# Reading a minibinder interface on a Streptomyces oxidase-family protein

The target is a Streptomyces protein of the pyridoxamine 5'-phosphate oxidase family, possibly a single domain of it. The site lies mostly on strands and their neighboring loops, mixing arginines with small polar and nonpolar side chains.

Target sequence: MPENHANWGAFVAAEPELAQTVEARFGAFTHHTLATLRRDGSPRTTGLEVRFVNGELWLGMMPASRKALDLRRDPRFSLQANPGPGTEMGGGDVRVGGRAGEGDDPGVKAAYGEEVEPPEPFHLFHT

The starting design is a 90-residue minibinder: MKEWLVYLIKEIDGIPFSQAIDSFYLESDEEALAKLERSLDRYFSENPELDPSDYDISLMSEDGDEFSYSLKDLSSGKSFFLAAVNLDNN

Backbone model:
Amino acid sequence: MPENHANWGAFVAAEPELAQTVEARFGAFTHHTLATLRRDGSPRTTGLEVRFVNGELWLGMMPASRKALDLRRDPRFSLQANPGPGTEMGGGDVRVGGRAGEGDDPGVKAAYGEEVEPPEPFHLFHT
Amino acid sequence: MKEWLVYLIKEIDGIPFSQAIDSFYLESDEEALAKLERSLDRYFSENPELDPSDYDISLMSEDGDEFSYSLKDLSSGKSFFLAAVNLDNN
Repeated sequence: MPENHANWGAFVAAEPELAQTVEARFGAFTHHTLATLRRDGSPRTTGLEVRFVNGELWLGMMPASRKALDLRRDPRFSLQANPGPGTEMGGGDVRVGGRAGEGDDPGVKAAYGEEVEPPEPFHLFHT
Repeated sequence: MKEWLVYLIKEIDGIPFSQAIDSFYLESDEEALAKLERSLDRYFSENPELDPSDYDISLMSEDGDEFSYSLKDLSSGKSFFLAAVNLDNN
């Protein structure tokens, strides 16, 4: 649903009520699922933490992780919010798709590090 | 106990689109592939318009944190995927 927008900020501007729902779902759990593309075009699915910082969505990952290397080669991704515990898979299916670029803004990195406390070192990708 | 989520993954406009369709719990990853295979069987049972014999079904990943099958449509050559992912190991 929150697909086909240039970035999170553009999505918020176009669909503000839906964006609130999406943000709440990503805020409800710590870990979510990212699909990136392998060199042969097949998907790689992994867990990660994400954060909304200054109205933008950032993907946190280890610098040399396979998903980070995938994104540097091909920025296309799909992010699926953790659906919650148990067998209820139909309760609020939320995903964000698009392209991610690696970010190095020190202020964003500091804010992310304070809120998430990720293992060091870590990298952020802006969506 | 660790929760594993099963994702249906297909390409839409060059972007991998994923949808959580099942989950299961394991104390270790020893049985994760067998559980994914049960989720695949359930998927076909719940989608009777799909015939498993129309697909080349191959295991493509069994990396500790992800197990996945490729389902290649024999007539079109296009694939979709079912992947089991453990969210606690990232």

Nothing here is measured: every structure and outcome is a computed prediction. Each variant changes the binder and is compared with the running best, which stays in place unless a variant outperforms it.

## Binder strands 5, 3 and 2

What does F81L do in strand 5, where the phenylalanine rests on target S42 and P43? It underperforms in silico, and the binder can no longer be placed with confidence. Leucine is still hydrophobic, but probably lacks the broad face that an aromatic ring offers a proline.

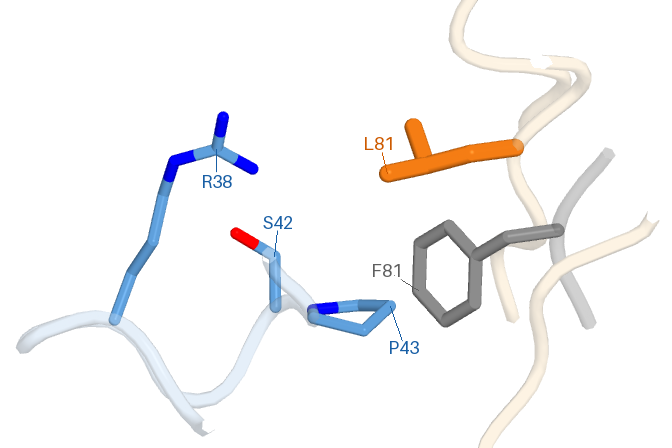
F81L near target R38, S42 and P43, with the old side chain gray, the new one orange and target residues blue. Throughout, dashed lines are the polar contacts of just the one model drawn; the description keeps to bonds found in a majority of the models.

How does D56K fare, reversing the charge of a strand 3 residue with no lasting target contact? It is predicted to be neutral. The lysine makes no steady contact either, which may explain the indifference.

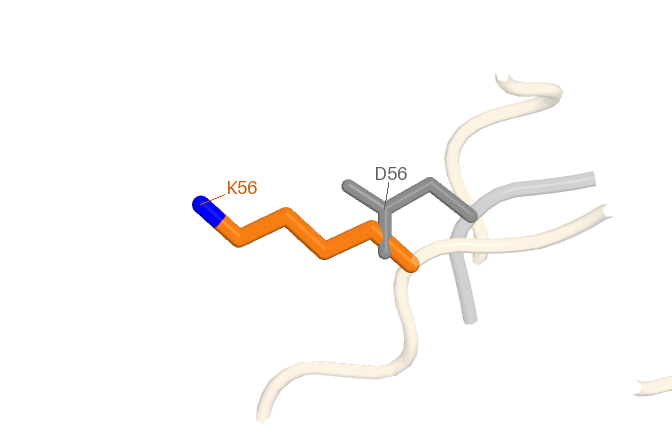
D56K, with no target residue near enough to draw.

What about S18T in strand 2, where the serine's backbone hydrogen-bonds to target R95? This variant outperforms in silico and becomes the running best. Threonine keeps that bond and adds one to target Q80. Its branched side chain suits a strand and may hold the hydroxyl in position.

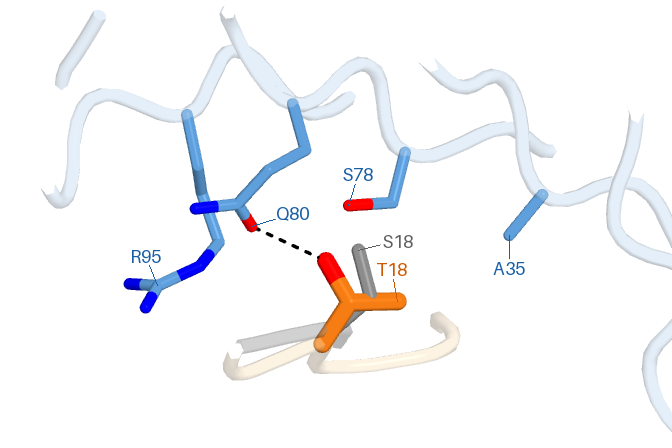
S18T with target A35, S78, Q80 and R95.

## Around the target's prolines

How does F81R compare, putting arginine in place of the ring on target S42 and P43? The change is predicted to be strongly deleterious, leaving no reliable binding arrangement. It likely sacrifices ring packing while bringing positive charge toward target R38 and R44.

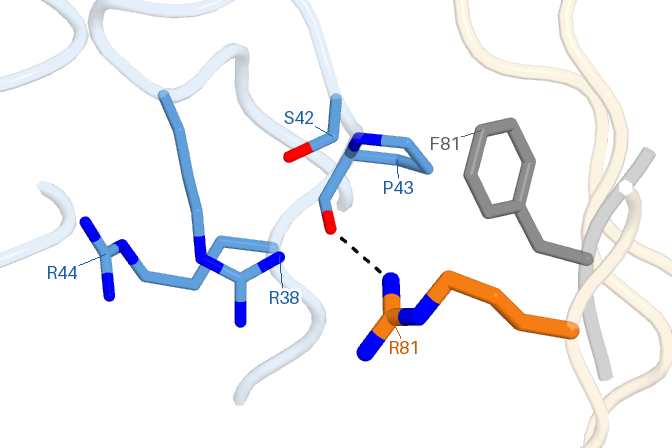
F81R with target R38, S42, P43 and R44.

What follows from pairing L5T with Q19L, when binder L5 lies against target P83 and binder Q19 only grazes target Q80? The pair underperforms in silico. The threonine scarcely reaches P83, the new leucine brushes target D93, and binder Y25 gains a hydrogen bond to the backbone of target G86. Lost hydrophobic packing is a plausible cause, though neither change is tested alone.

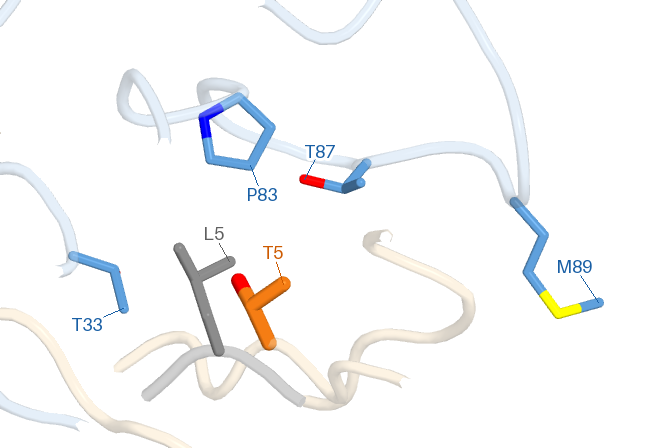
L5T with target T33, P83, T87 and M89.

## Polar contacts and the neighboring rings

Consider E66V in strand 4. The glutamate forms a salt bridge with target R38, lies against target R44 and T45, and hydrogen-bonds to T45's side chain and backbone. What does valine do here? It underperforms badly in silico, and the modelled complex becomes uncertain. A short hydrocarbon can supply neither the charge nor those hydrogen bonds, which likely explains the loss.

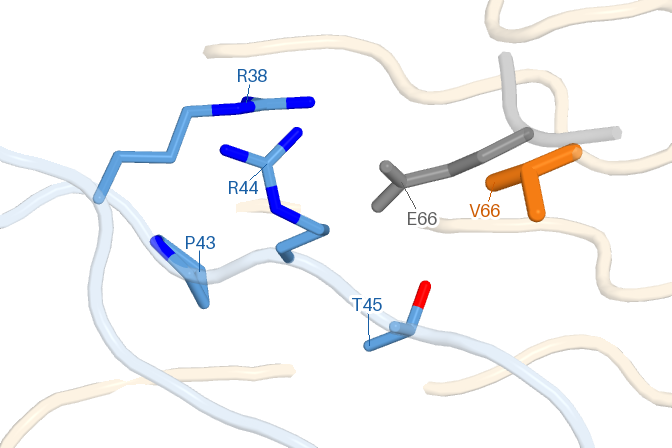
E66V with target R38, P43, R44 and T45.

And T18E, replacing the threonine that bonds to target Q80 and, through its backbone, to target R95? The prediction is strongly deleterious, with no dependable placement. Despite the nearby arginine, glutamate may be too long for a spot that accommodates serine and threonine.

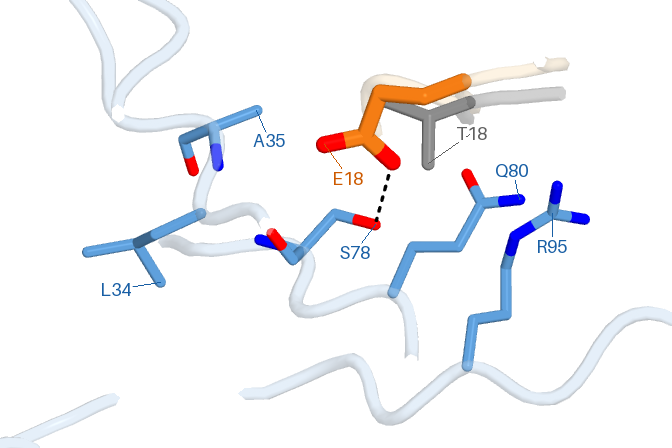
T18E with target L34, A35, S78, Q80 and R95.

What happens when F17L and F81D replace the rings that meet target R95 and target S42 and P43, respectively? The variant underperforms by a wide margin in silico, and its position on the target is unresolved. The other results at binder position 81 make the aspartate a suspect, but the effects cannot be separated.

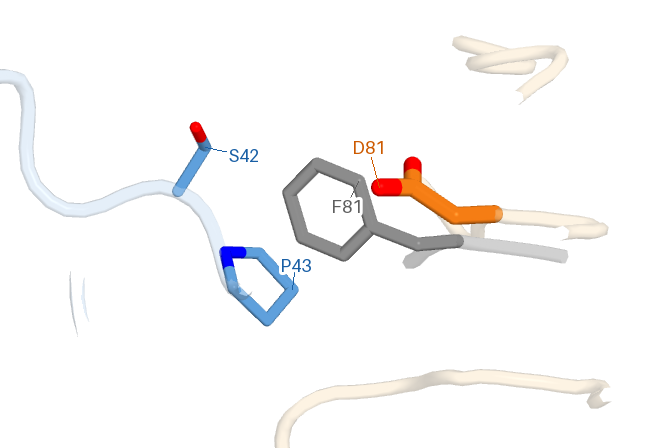
F81D beside target S42 and P43.

## The rim and the S42–P43 patch

Binder E3 skims target N82, G84 and P85, while binder D63 forms a salt bridge with target R66. How do E3R and D63E fare together? They are predicted to be neutral. The arginine hydrogen-bonds to the backbone of target G84, and the glutamate pairs with target R44 instead. One salt bridge may simply stand in for the other.

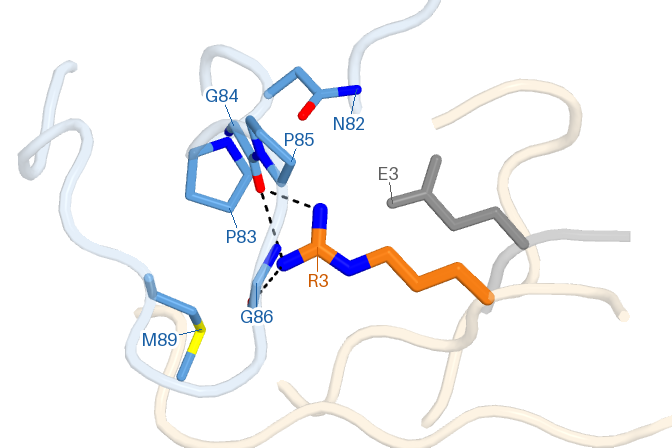
E3R with the target loop from N82 to G86, and target M89.

What of E11D, shortening a strand 1 acid that has no persistent target contact in the running best? It makes no appreciable difference in silico. Aspartate keeps the charge and likewise finds no steady partner.

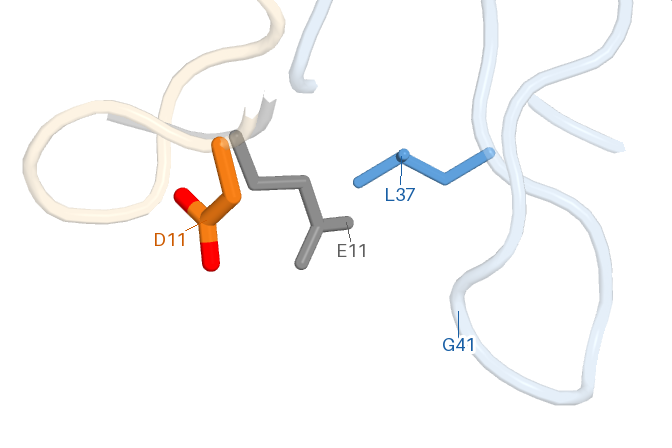
E11D near target L37 and G41.

Binder D22 lightly touches target T87 and M89, and binder F81 covers target S42 and P43. What comes of D22Q with F81Q? The combination is predicted to be highly deleterious, and no convincing complex emerges. Losing the ring is again a likely cause, although D22Q may contribute.

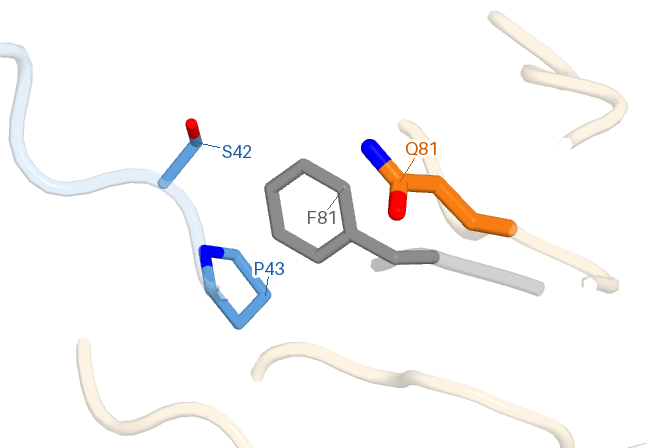
F81Q beside target S42 and P43.

How about F81W at that same patch, joined by V85A, whose valine sits on target T45 and T46? The predicted effect is neutral. Tryptophan keeps the packing on S42 and P43, while alanine reaches only T45. This suggests that another aromatic ring can serve at binder position 81, though the changes could be offsetting each other.

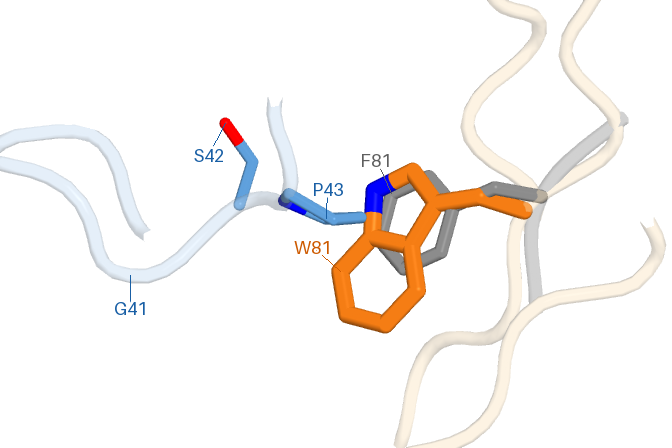
F81W with target G41, S42 and P43.

## Binder strands 2 and 4

What does A20P do in strand 2, where the alanine contacts target M89? It is predicted to be beneficial and is carried forward alongside S18T. Proline keeps that contact and also packs against target Q80 and P83. Binder I15 and F17 gain packing too, although binder P16 loses its backbone hydrogen bond to target S78. Proline often disrupts strands, but here its ring may fill a gap and stiffen the chain.

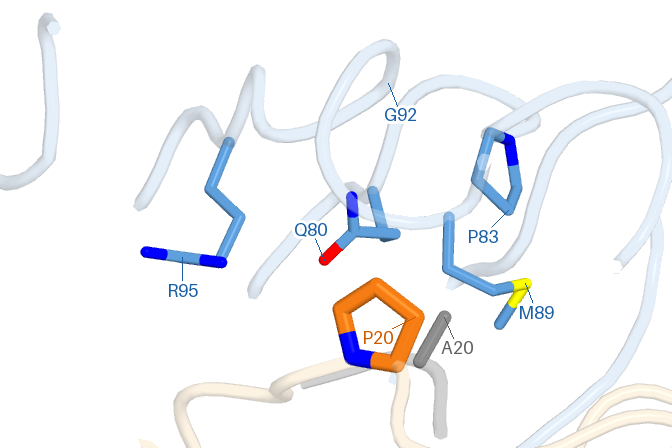
A20P with target Q80, P83, M89, G92 and R95.

Binder S68, in strand 4, has no stable target contact, so what does S68R bring? It underperforms severely in silico. The arginine hydrogen-bonds to the backbone of target P43 but sits close to target R38, and binder M60 loses its packing on target S42. Repulsion between the arginines probably outweighs the gains, which include salt bridges from binder E62 to target R38 and R44.

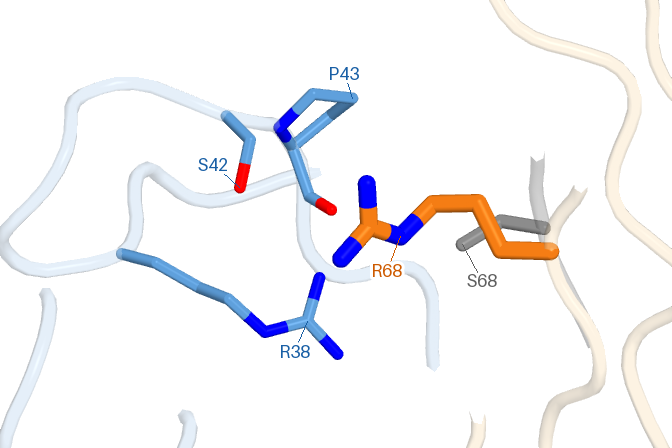
S68R with target R38, S42 and P43.

What is the effect of I21V, trimming a strand 2 isoleucine that just reaches target M89? The variant runs level with the running best in silico. Valine has no steady target contact, but there was apparently little to lose.

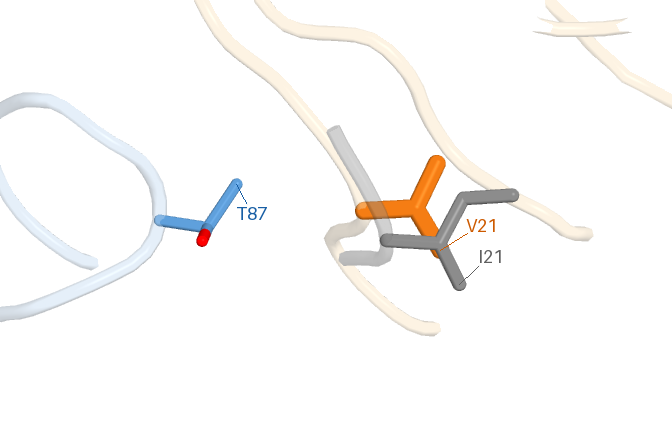
I21V near target T87.

And I21L, which reshapes the same isoleucine beside target M89? This too is predicted to be neutral. Leucine retains the faint contact, suggesting that the exact hydrophobic shape matters little here.

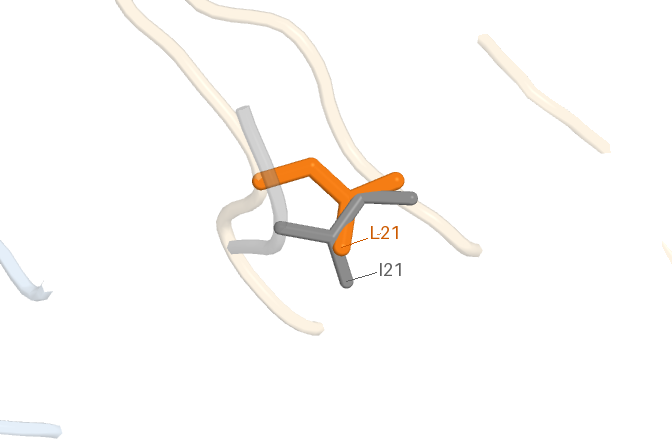
I21L, with no target residue within drawing range.

How does E66Y fare in place of the glutamate that engages target R38, R44 and T45? It is predicted to be sharply deleterious, with the binder's placement left in doubt. Tyrosine can hydrogen-bond but is bulky and uncharged. Together with the valine result, this points to a need for the carboxylate.

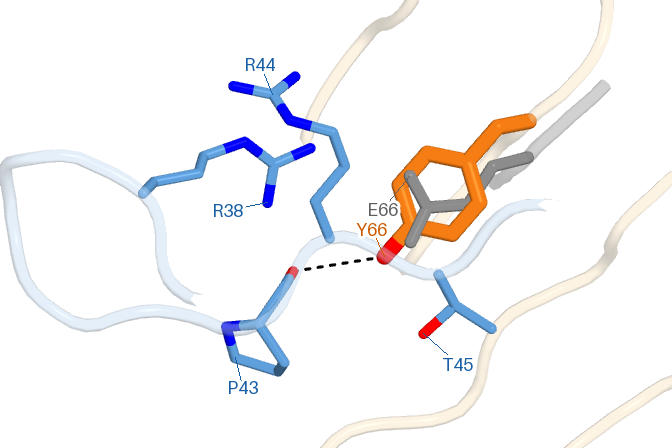
E66Y with target R38, P43, R44 and T45.

## Facing target T33 and R95

Binder Y7 hydrogen-bonds to target T33 and packs against both it and target Q80, while binder F17 lies on target R95 and G97. What do Y7H and F17V do together? The variant outperforms in silico and becomes the running best. Histidine retains only the packing on T33, and valine only that on R95. These reduced contacts do not explain the gain, and neither change can be credited alone.

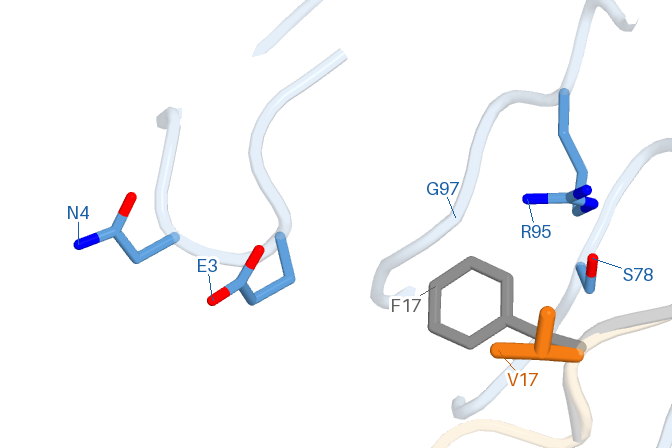
F17V with target E3, N4, S78, R95 and G97.

## The whole interface

The best design overall carries Y7H, F17V, S18T and A20P. It far outperforms the start in silico, with a confidently predicted interface.

Final sequence: MKEWLVHLIKEIDGIPVTQPIDSFYLESDEEALAKLERSLDRYFSENPELDPSDYDISLMSEDGDEFSYSLKDLSSGKSFFLAAVNLDNN

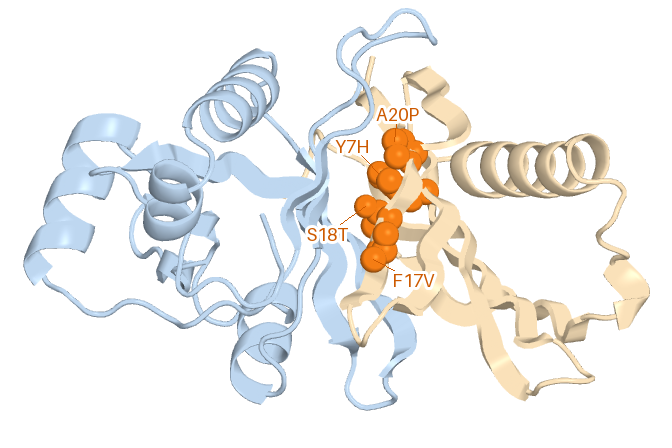
The final complex, with the target pale blue, the binder pale orange and side chains that differ from the start as orange spheres.

What does this target want from a binder? The predictions favor an aromatic ring at binder position 81, over target S42 and P43, and glutamate at binder position 66, engaging target R38 and T45. Along binder strand 2, they favor threonine at 18, bonding to target Q80 and R95, and proline at 20, against target Q80 and P83. Histidine at binder position 7 and valine at 17 are favored as a pair, and keeping binder L5 on target P83 looks prudent. Binder positions 11, 21 and 56 appear tolerant of the changes tried.

The predictions argue against losing the ring at binder position 81, removing the acid at 66, placing a long charged side chain at 18, or adding positive charge beside target R38.